# Shaping a minibinder for a Bacillus DUF3427 protein

An exposed β-strand offers backbone groups that need precisely aligned hydrogen-bond partners, while the nonpolar side chains beside it need a cover of the right shape. This site on a DUF3427 domain-containing protein from Bacillus asks a 65-residue minibinder to supply both.

Target sequence: MKYNFIKGKLYTRKSIFQIIDLPLEKQKGGNWFTGYTSYNNDNFLFVNLGKGRTGHNHSNKLNGKCLDWYGKLDSKLTHPSIQRMVSAVGYNYFFVREDSNDPHFKFMGKGIVQQVFNEIPVRILWHIE

Starting binder: QLVINFSDPNSFNRDRAREFVDQLREQGVSREEIKEVIEAFARAFAKYGQDEDETRRVWFEVLDE

Predicted structure:
């Protein structure tokens, strides 16, 4: 199923939960608040650009429609969550912000894996369309 | 470190598959885990126009060398 996200529009986690009709029990915390998670064969990626929580290490960088992105701490290419992103059975939805203290994310579009770097944490170059 | 570029047609070849599979083996990745990576990579290559079944065939042959 396709969700009604508009490229360039700002969303909060709460507004996203309403749009996807997320069950209330899943809205209480967990992976919806840490970086990325899956729901109904789709993946939702919440990306902090630049010096997020850990300073310069593993910085996510957006250049046009290309996103140079790192997975969560200790993530590996072989992890099921990463494999779901790479195989892309559903969609990879990208919500991006520059300030981790801002609850608003810009919806950038849907991502397809362009390059995979076998690193820990895993690194992916995304094409966002 | 090795990278796979799914959008580059020159990245689809047996030598690249061998290099990447060997790297996973050196890292202690199990045969079953490598098979799952191959399945995902075949789908990723297909998004850029490569034949999914041919990708599986080549990469599984490499795994069994």
């Amino acid at each position: 199923m396709k969700y009604n996200f508009i490229k360039g529009k700002l969303y909060t986690r709460k507004s996203i939960f309403q749009i996807i009709d997320l069950p209330l029990e899943k809205q209480k915390g967990g992976n919806w608040f840490t970086g990325y998670t899956s729901y109904n064969n789709d993946n939702f990626l919440f990306v902090n650009l630049g010096k997020g929580r850990t300073g310069h290490n593993h910085s996510n960088k957006l250049n046009g429609k290309c996103l140079d992105w790192y997975g969560k701490l200790d993530s590996k290419l072989t992890h099921p969550s990463i494999q779901r992103m790479v195989s892309a059975v559903g969609y990879n939805y990208f919500f991006v912000r520059e300030d981790s203290n801002d609850p608003h994310f810009k919806f950038m579009g849907k991502g397809i894996v362009q390059q995979v770097f076998n690193e820990i944490p895993v690194r992916i170059l995304w094409h966002i369309e | 470190q090795l990278v796979i570029n799914f959008s580059d047609p020159n990245s689809f070849n047996r030598d690249r598959a061998r290099e990447f599979v060997d790297q996973l083996r050196e890292q202690g990745v199990s045969r079953e885990e490598i098979k799952e990576v191959i399945e995902a990579f075949a789908r990723a290559f297909a998004k850029y126009g490569q034949d999914e079944d041919e990708t599986r065939r080549v990469w599984f042959e490499v795994l069994d060398e």

The binder's N-terminal segment pairs backbone to backbone with target Gln114, Val116 and Asn118. Its first helix meets target Leu77 and Asn118, and its second lies across a surface that includes target Gln83, Val86, Ser87 and Ile112.

All structures and binding effects here come from evaluating computer-generated interfaces, not from measurement. Each mutant is built on, and compared with, the best design so far, called the template.

## 1. N5D, F41L and D64N

Is binding better after N5D, F41L and D64N, or not?

Prediction: Not better, but far worse. In the binder's second helix, Phe41 rests against target Leu77 and Val86, whereas the smaller Leu41 only grazes Val86. Asp5 on the binder strand adds a hydrogen bond to target Gln115, and position 64, in the third helix, makes no lasting contact. Losing the ring is a plausible cause, though this mutant cannot separate the changes.

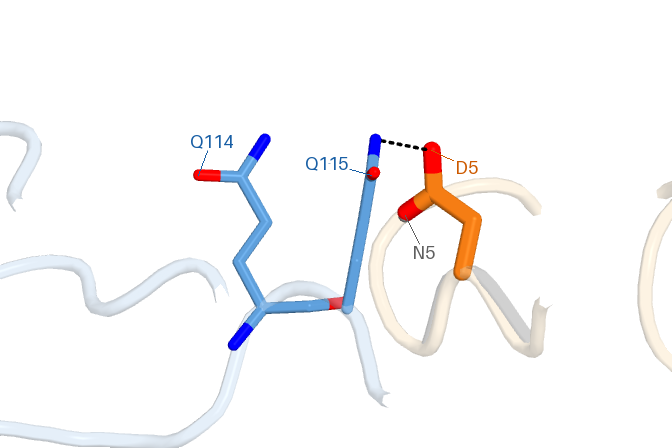
N5D beside target Gln114 and Gln115, with the old side chain gray, the new one orange and target residues blue. These views use one predicted model apiece and draw its polar contacts as dashes; the text counts only contacts that most of the models share.

## 2. K47R

Does K47R leave the binder holding the target better or worse?

Prediction: Neither; binding looks about equal. Both long, positive side chains reach from the second helix to target Ile112. Arginine adds a hydrogen bond to the backbone of target Ala88, perhaps merely replacing one made by water. The template keeps Lys47.

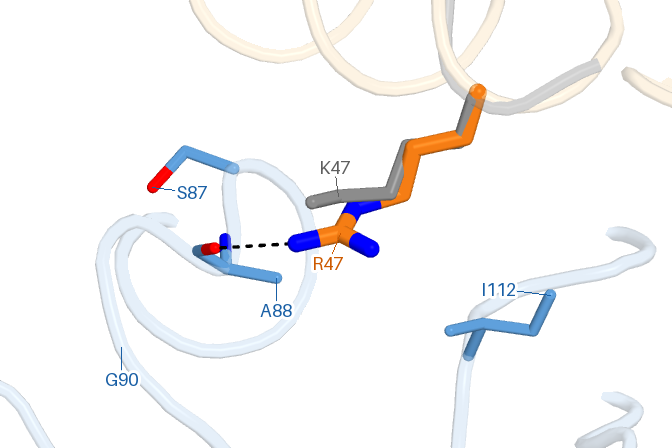
K47R with target Ser87, Ala88 and Ile112.

## 3. A40L

Is binding worse or better with A40L?

Prediction: Far worse. Binder Ala40, in the second helix, fits against target Val86 and Ser87. Leucine also reaches target Gln83, but binder Phe41 loses Val86 and binder Arg43 loses Ser87. The extra bulk seems to prop its neighbors away from the surface.

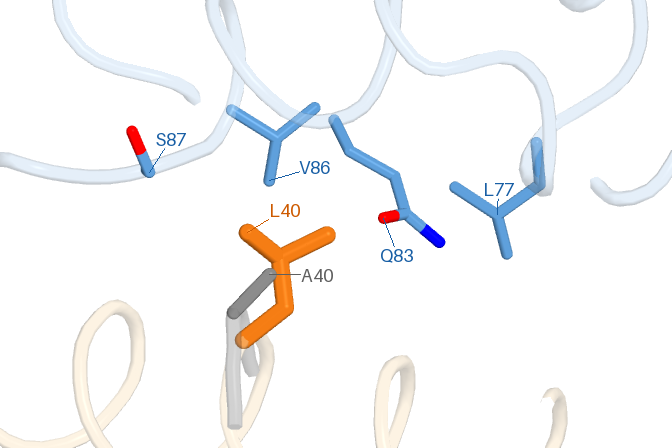
A40L among target Leu77, Gln83, Val86 and Ser87.

## 4. Q23L

Is Q23L likely to reinforce the interaction?

Prediction: No, it likely undermines it. Gln23, in the binder's first helix, both touches and hydrogen-bonds to target Asn118. Leucine preserves the touch but has no polar group, which suggests that the hydrogen bond is the useful part.

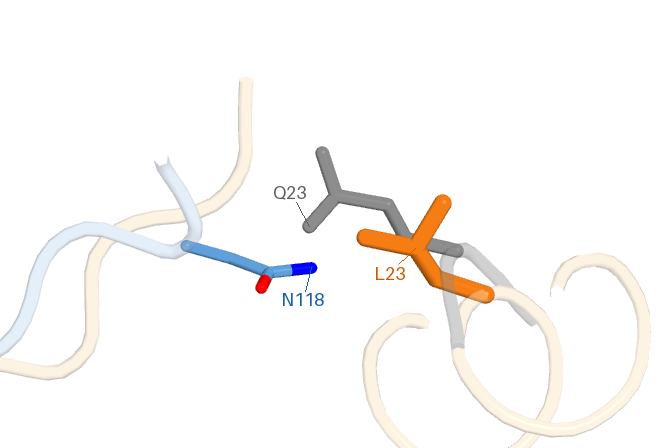
Q23L next to target Asn118.

## 5. F6W, L24K and E36D

Will the target be bound less tightly after F6W, L24K and E36D?

Prediction: Yes, far less tightly. Binder Phe6, just past the strand, nestles against target Val113 and Val116 while its backbone bonds to Gln114. The binder's helical Leu24 and Glu36 only brush target Asn118 and Gln83, respectively. The mutant has no reliably modelled placement, so the larger tryptophan ring is only a suspect.

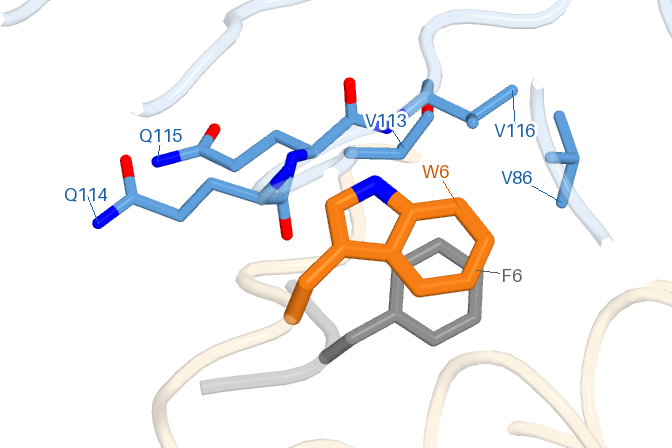
F6W, overlaid on the template's pose, near target Val86, Val113 and Val116.

## 6. V3L

Does V3L do anything to binding at all?

Prediction: Yes, it weakens it. Either residue on the binder strand leans on target Phe117, and binder Lys47 even gains a hydrogen bond to the backbone of target Ala88. The contacts do not explain the decline.

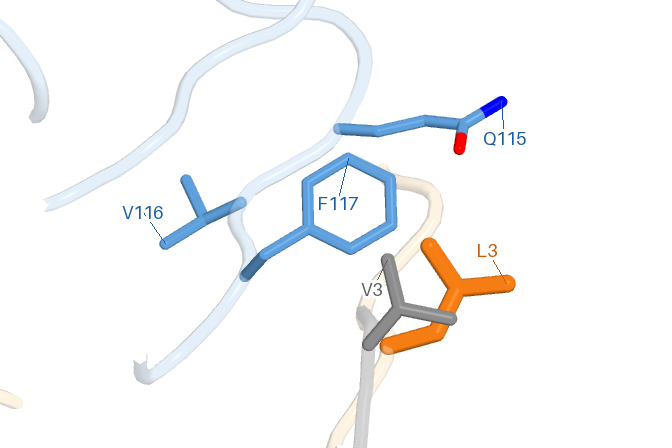
V3L opposite target Gln115, Val116 and Phe117.

## 7. L2V

Is binding better after L2V, or not?

Prediction: Better, yes, and Val2 joins the template. Just ahead of the binder strand, Leu2 makes a backbone hydrogen bond with target Asn118, while Val2 only skims target Val116 and Asn118. Binder Lys47 gains its bond to target Ala88, but that also happens with V3L, so the reason for the improvement is unclear.

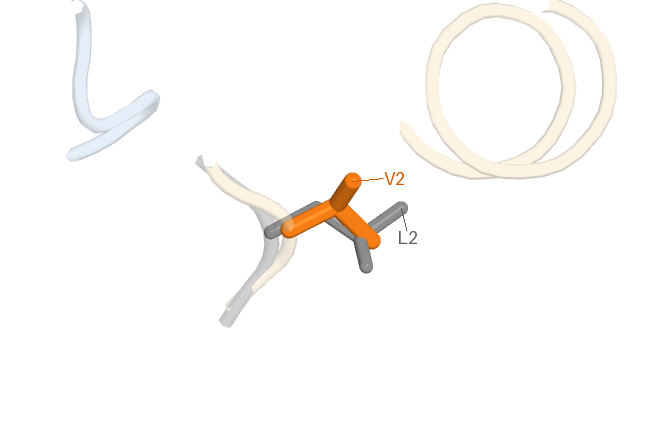
L2V on the binder, with no target residue near enough to draw.

## 8. Q23E

Does Q23E leave binding better or worse than the template's?

Prediction: Neither; the two look about equal, and Gln23 stays. Glutamate gives up the packing against target Asn118 but retains a hydrogen bond to it. Leucine does the reverse and fares worse, supporting the idea that this binder position needs a hydrogen-bonding group.

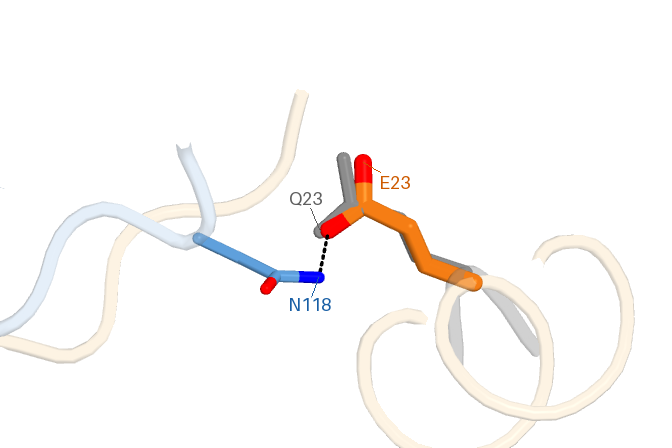
Q23E next to target Asn118.

## 9. N5A, V29A and Y48F

Is binding worse or better with N5A, V29A and Y48F?

Prediction: Far worse, and no dependable bound arrangement emerges. In the template, Asn5 touches target Gln115 and the loop residue Val29 touches target Thr78. Binder Tyr48, in the second helix, covers target Ile112 through Gln114 and hydrogen-bonds to the Val113 backbone. Each change removes interface atoms, including the tyrosine hydroxyl, so any of them could contribute.

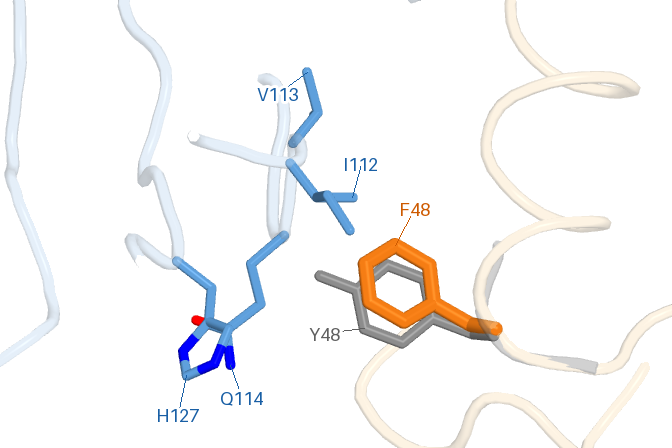
Y48F, overlaid on the template's pose, with target Ile112, Val113, Gln114 and His127.

## 10. V3I, I4M and N5Q

Are V3I, I4M and N5Q likely to reinforce the interaction?

Prediction: No, they likely undermine it severely. The binder strand keeps its contacts with target Gln115, Val116 and Phe117. It even gains hydrogen bonds, from Gln5 to target Gln115 and from the nearby Val2 backbone to target Asn118. All three side chains grow, but the contacts leave the loss unexplained.

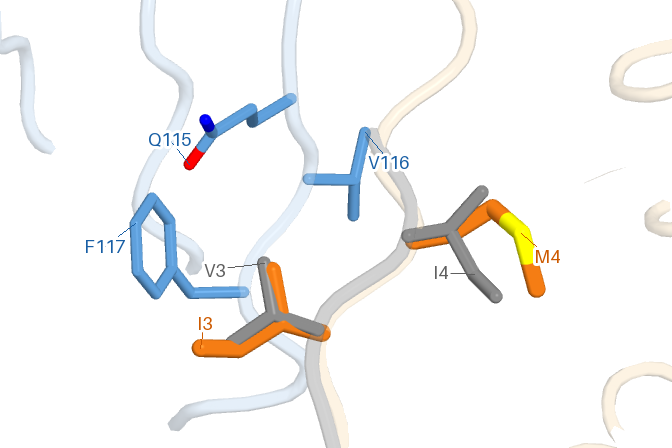
V3I and I4M along target Gln115, Val116 and Phe117.

## 11. F6W

Will the target be bound less tightly after F6W alone?

Prediction: Yes, far less tightly. This isolates one change from mutant 5, and it is enough to leave the binder without a trustworthy position on the target. The space that binder Phe6 fills beside target Val113 and Val116 probably cannot take tryptophan's fused rings.

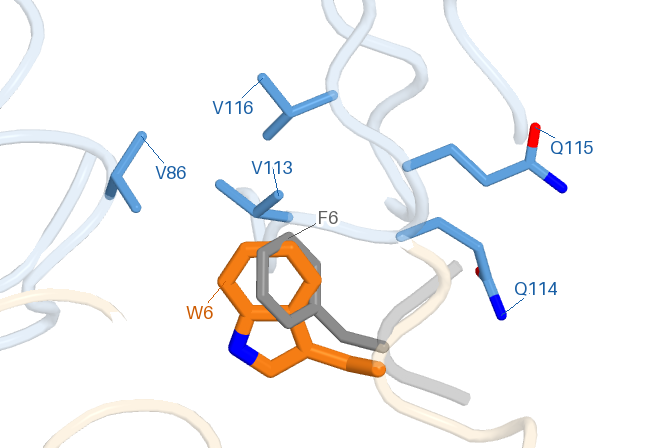
F6W near target Val86, Val113, Gln114 and Val116.

## 12. N5D, F20K and E33Q

Do N5D, F20K and E33Q do anything to binding?

Prediction: Yes, they weaken it greatly, and the binder's placement becomes uncertain. In the template, Asn5 meets target Gln115, Glu33 scarcely reaches target Thr78, and Phe20 in the first helix lies against target Leu77 and Asn118. Putting lysine's charge against that leucine could be costly, although F20K is not tested alone.

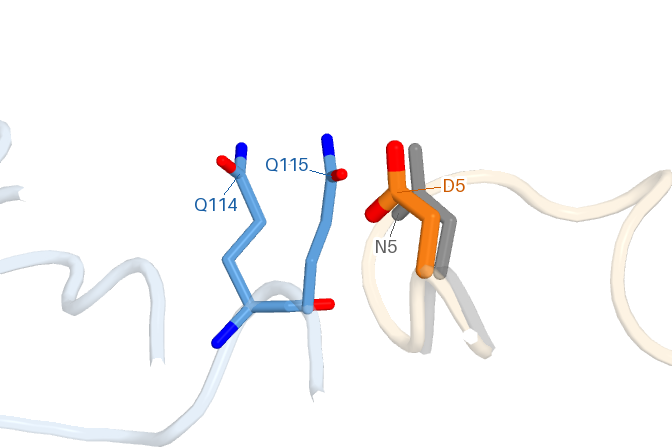
N5D, overlaid on the template's pose, beside target Gln114 and Gln115.

## 13. I4Y

Is binding better after I4Y, or not?

Prediction: No, it is far worse. This binder strand position keeps its backbone hydrogen bond with target Val116, but binder Gln23 stops packing against target Asn118. The large ring may disturb how the first helix sits beside the strand.

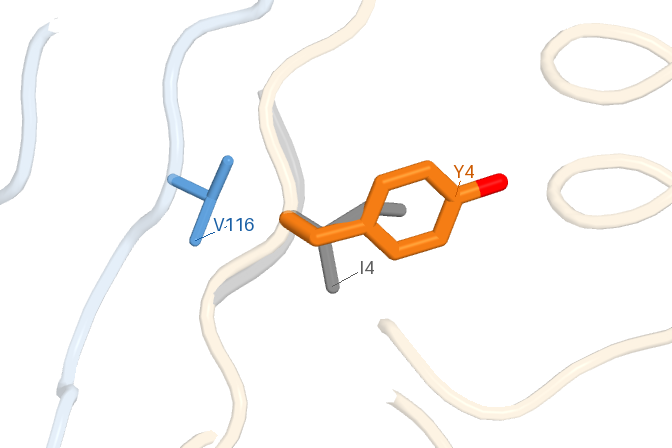
I4Y opposite target Val116.

## 14. V3S

Does V3S leave the binder holding the target better or worse?

Prediction: Better, and Ser3 enters the template. Serine preserves valine's contacts with target Gln115 and Phe117 and adds a hydrogen bond to Gln115. Binder Val2 also forms a backbone bond with target Asn118. Since leucine here fares worse, a small polar side chain appears to suit this part of the strand.

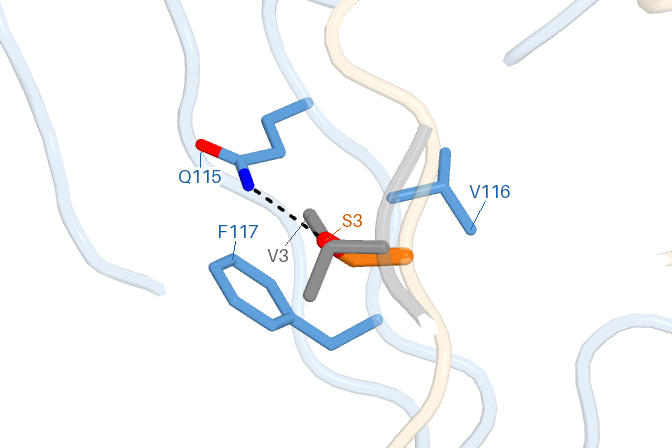
V3S opposite target Gln115, Val116 and Phe117.

## 15. V37A

Is binding worse or better with V37A?

Prediction: Worse. The backbone of binder Val37, in the second helix, hydrogen-bonds to target Gln83, which Ala37 hardly contacts. Alanine has the same backbone groups, so valine's bulk may help seat the helix. New contacts from binder Ile4 to target Val116 and from binder Arg43 to target Ser87 do not compensate.

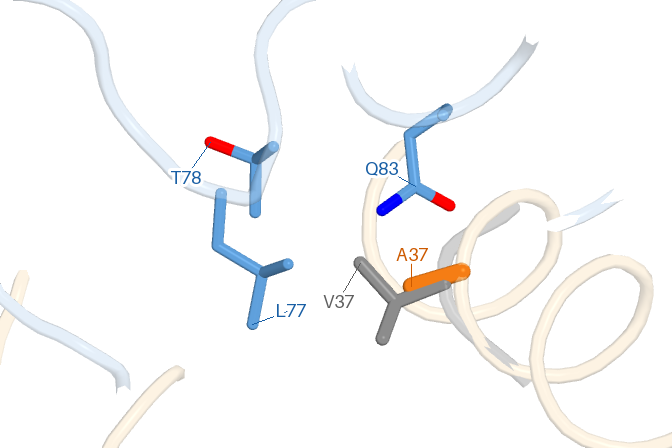
V37A with target Leu77, Thr78 and Gln83.

## 16. R25K

Is R25K likely to reinforce the interaction?

Prediction: No, it likely leaves it as is. This position in the binder's first helix has no persistent target contact with either side chain, and the positive charge is conserved. The template keeps Arg25.

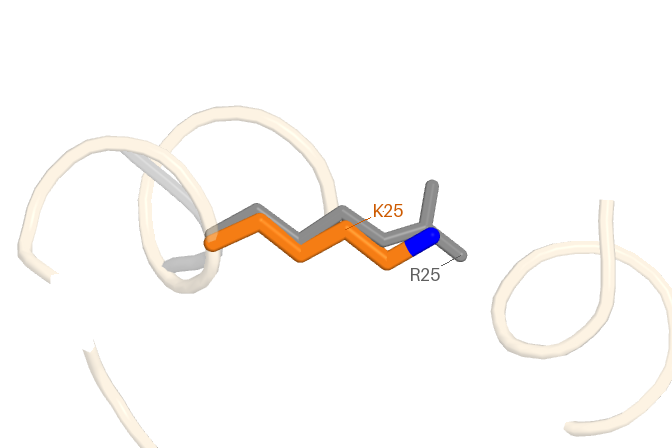
R25K on the binder, with no target residue near enough to draw.

## 17. N5D, F20M and E36G

Will the target be bound less tightly after N5D, F20M and E36G?

Prediction: No, more tightly, and all three changes are kept. Each retains its predecessor's partners: binder Asp5 meets target Gln115, Met20 meets target Leu77 and Asn118, and Gly36 just brushes target Gln83.

The differences lie along the second helix. Binder Val37 trades its bond to Gln83 for packing against target Leu77 and Thr78, Ala40 shifts from target Ser87 to Gln83, and Phe41 reaches target Val116. The helix may be settling more snugly, but no single change can take the credit. N5D also appears in two much poorer mutants, which shows how little a combination says about one member.

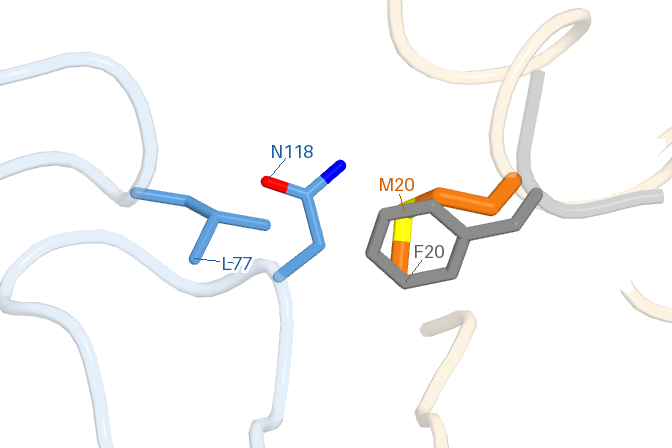
F20M beside target Leu77 and Asn118.

## What this target wants from a binder

Mutant 17 is the best design overall. It carries L2V, V3S, N5D, F20M and E36G, has a confidently modelled interface, and is predicted to bind far better than the starting binder.

Final binder: QVSIDFSDPNSFNRDRAREMVDQLREQGVSREEIKGVIEAFARAFAKYGQDEDETRRVWFEVLDE

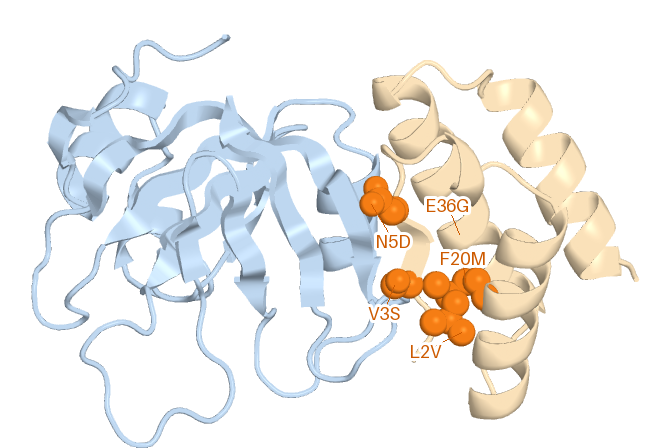
The final complex, with the target pale blue, the binder pale orange and side chains that differ from the start as orange spheres.

The predictions favor a binder whose residues 2, 4 and 6 pair their backbones with target Asn118, Val116 and Gln114. Along this segment they prefer valine at 2, a small hydrogen-bonding serine at 3, isoleucine over tyrosine at 4, and phenylalanine over tryptophan at 6.

On the helices, the favored design covers target Leu77, Val86 and Val116 with nonpolar side chains: binder Met20, Val37, Phe41 and a small Ala40. Binder position 23 does best with a hydrogen-bond partner for target Asn118, either glutamine or glutamate. Binder Tyr48 and a lysine or arginine at 47 combine packing against target Ile112 with bonds to the target backbone.

The predictions argue against extra bulk at binder positions 3, 4, 6 and 40, trimming Val37, and making position 23 nonpolar. A charge at 20, a smaller residue at 41 and loss of the Tyr48 hydroxyl also look risky, though that evidence comes only from combined changes.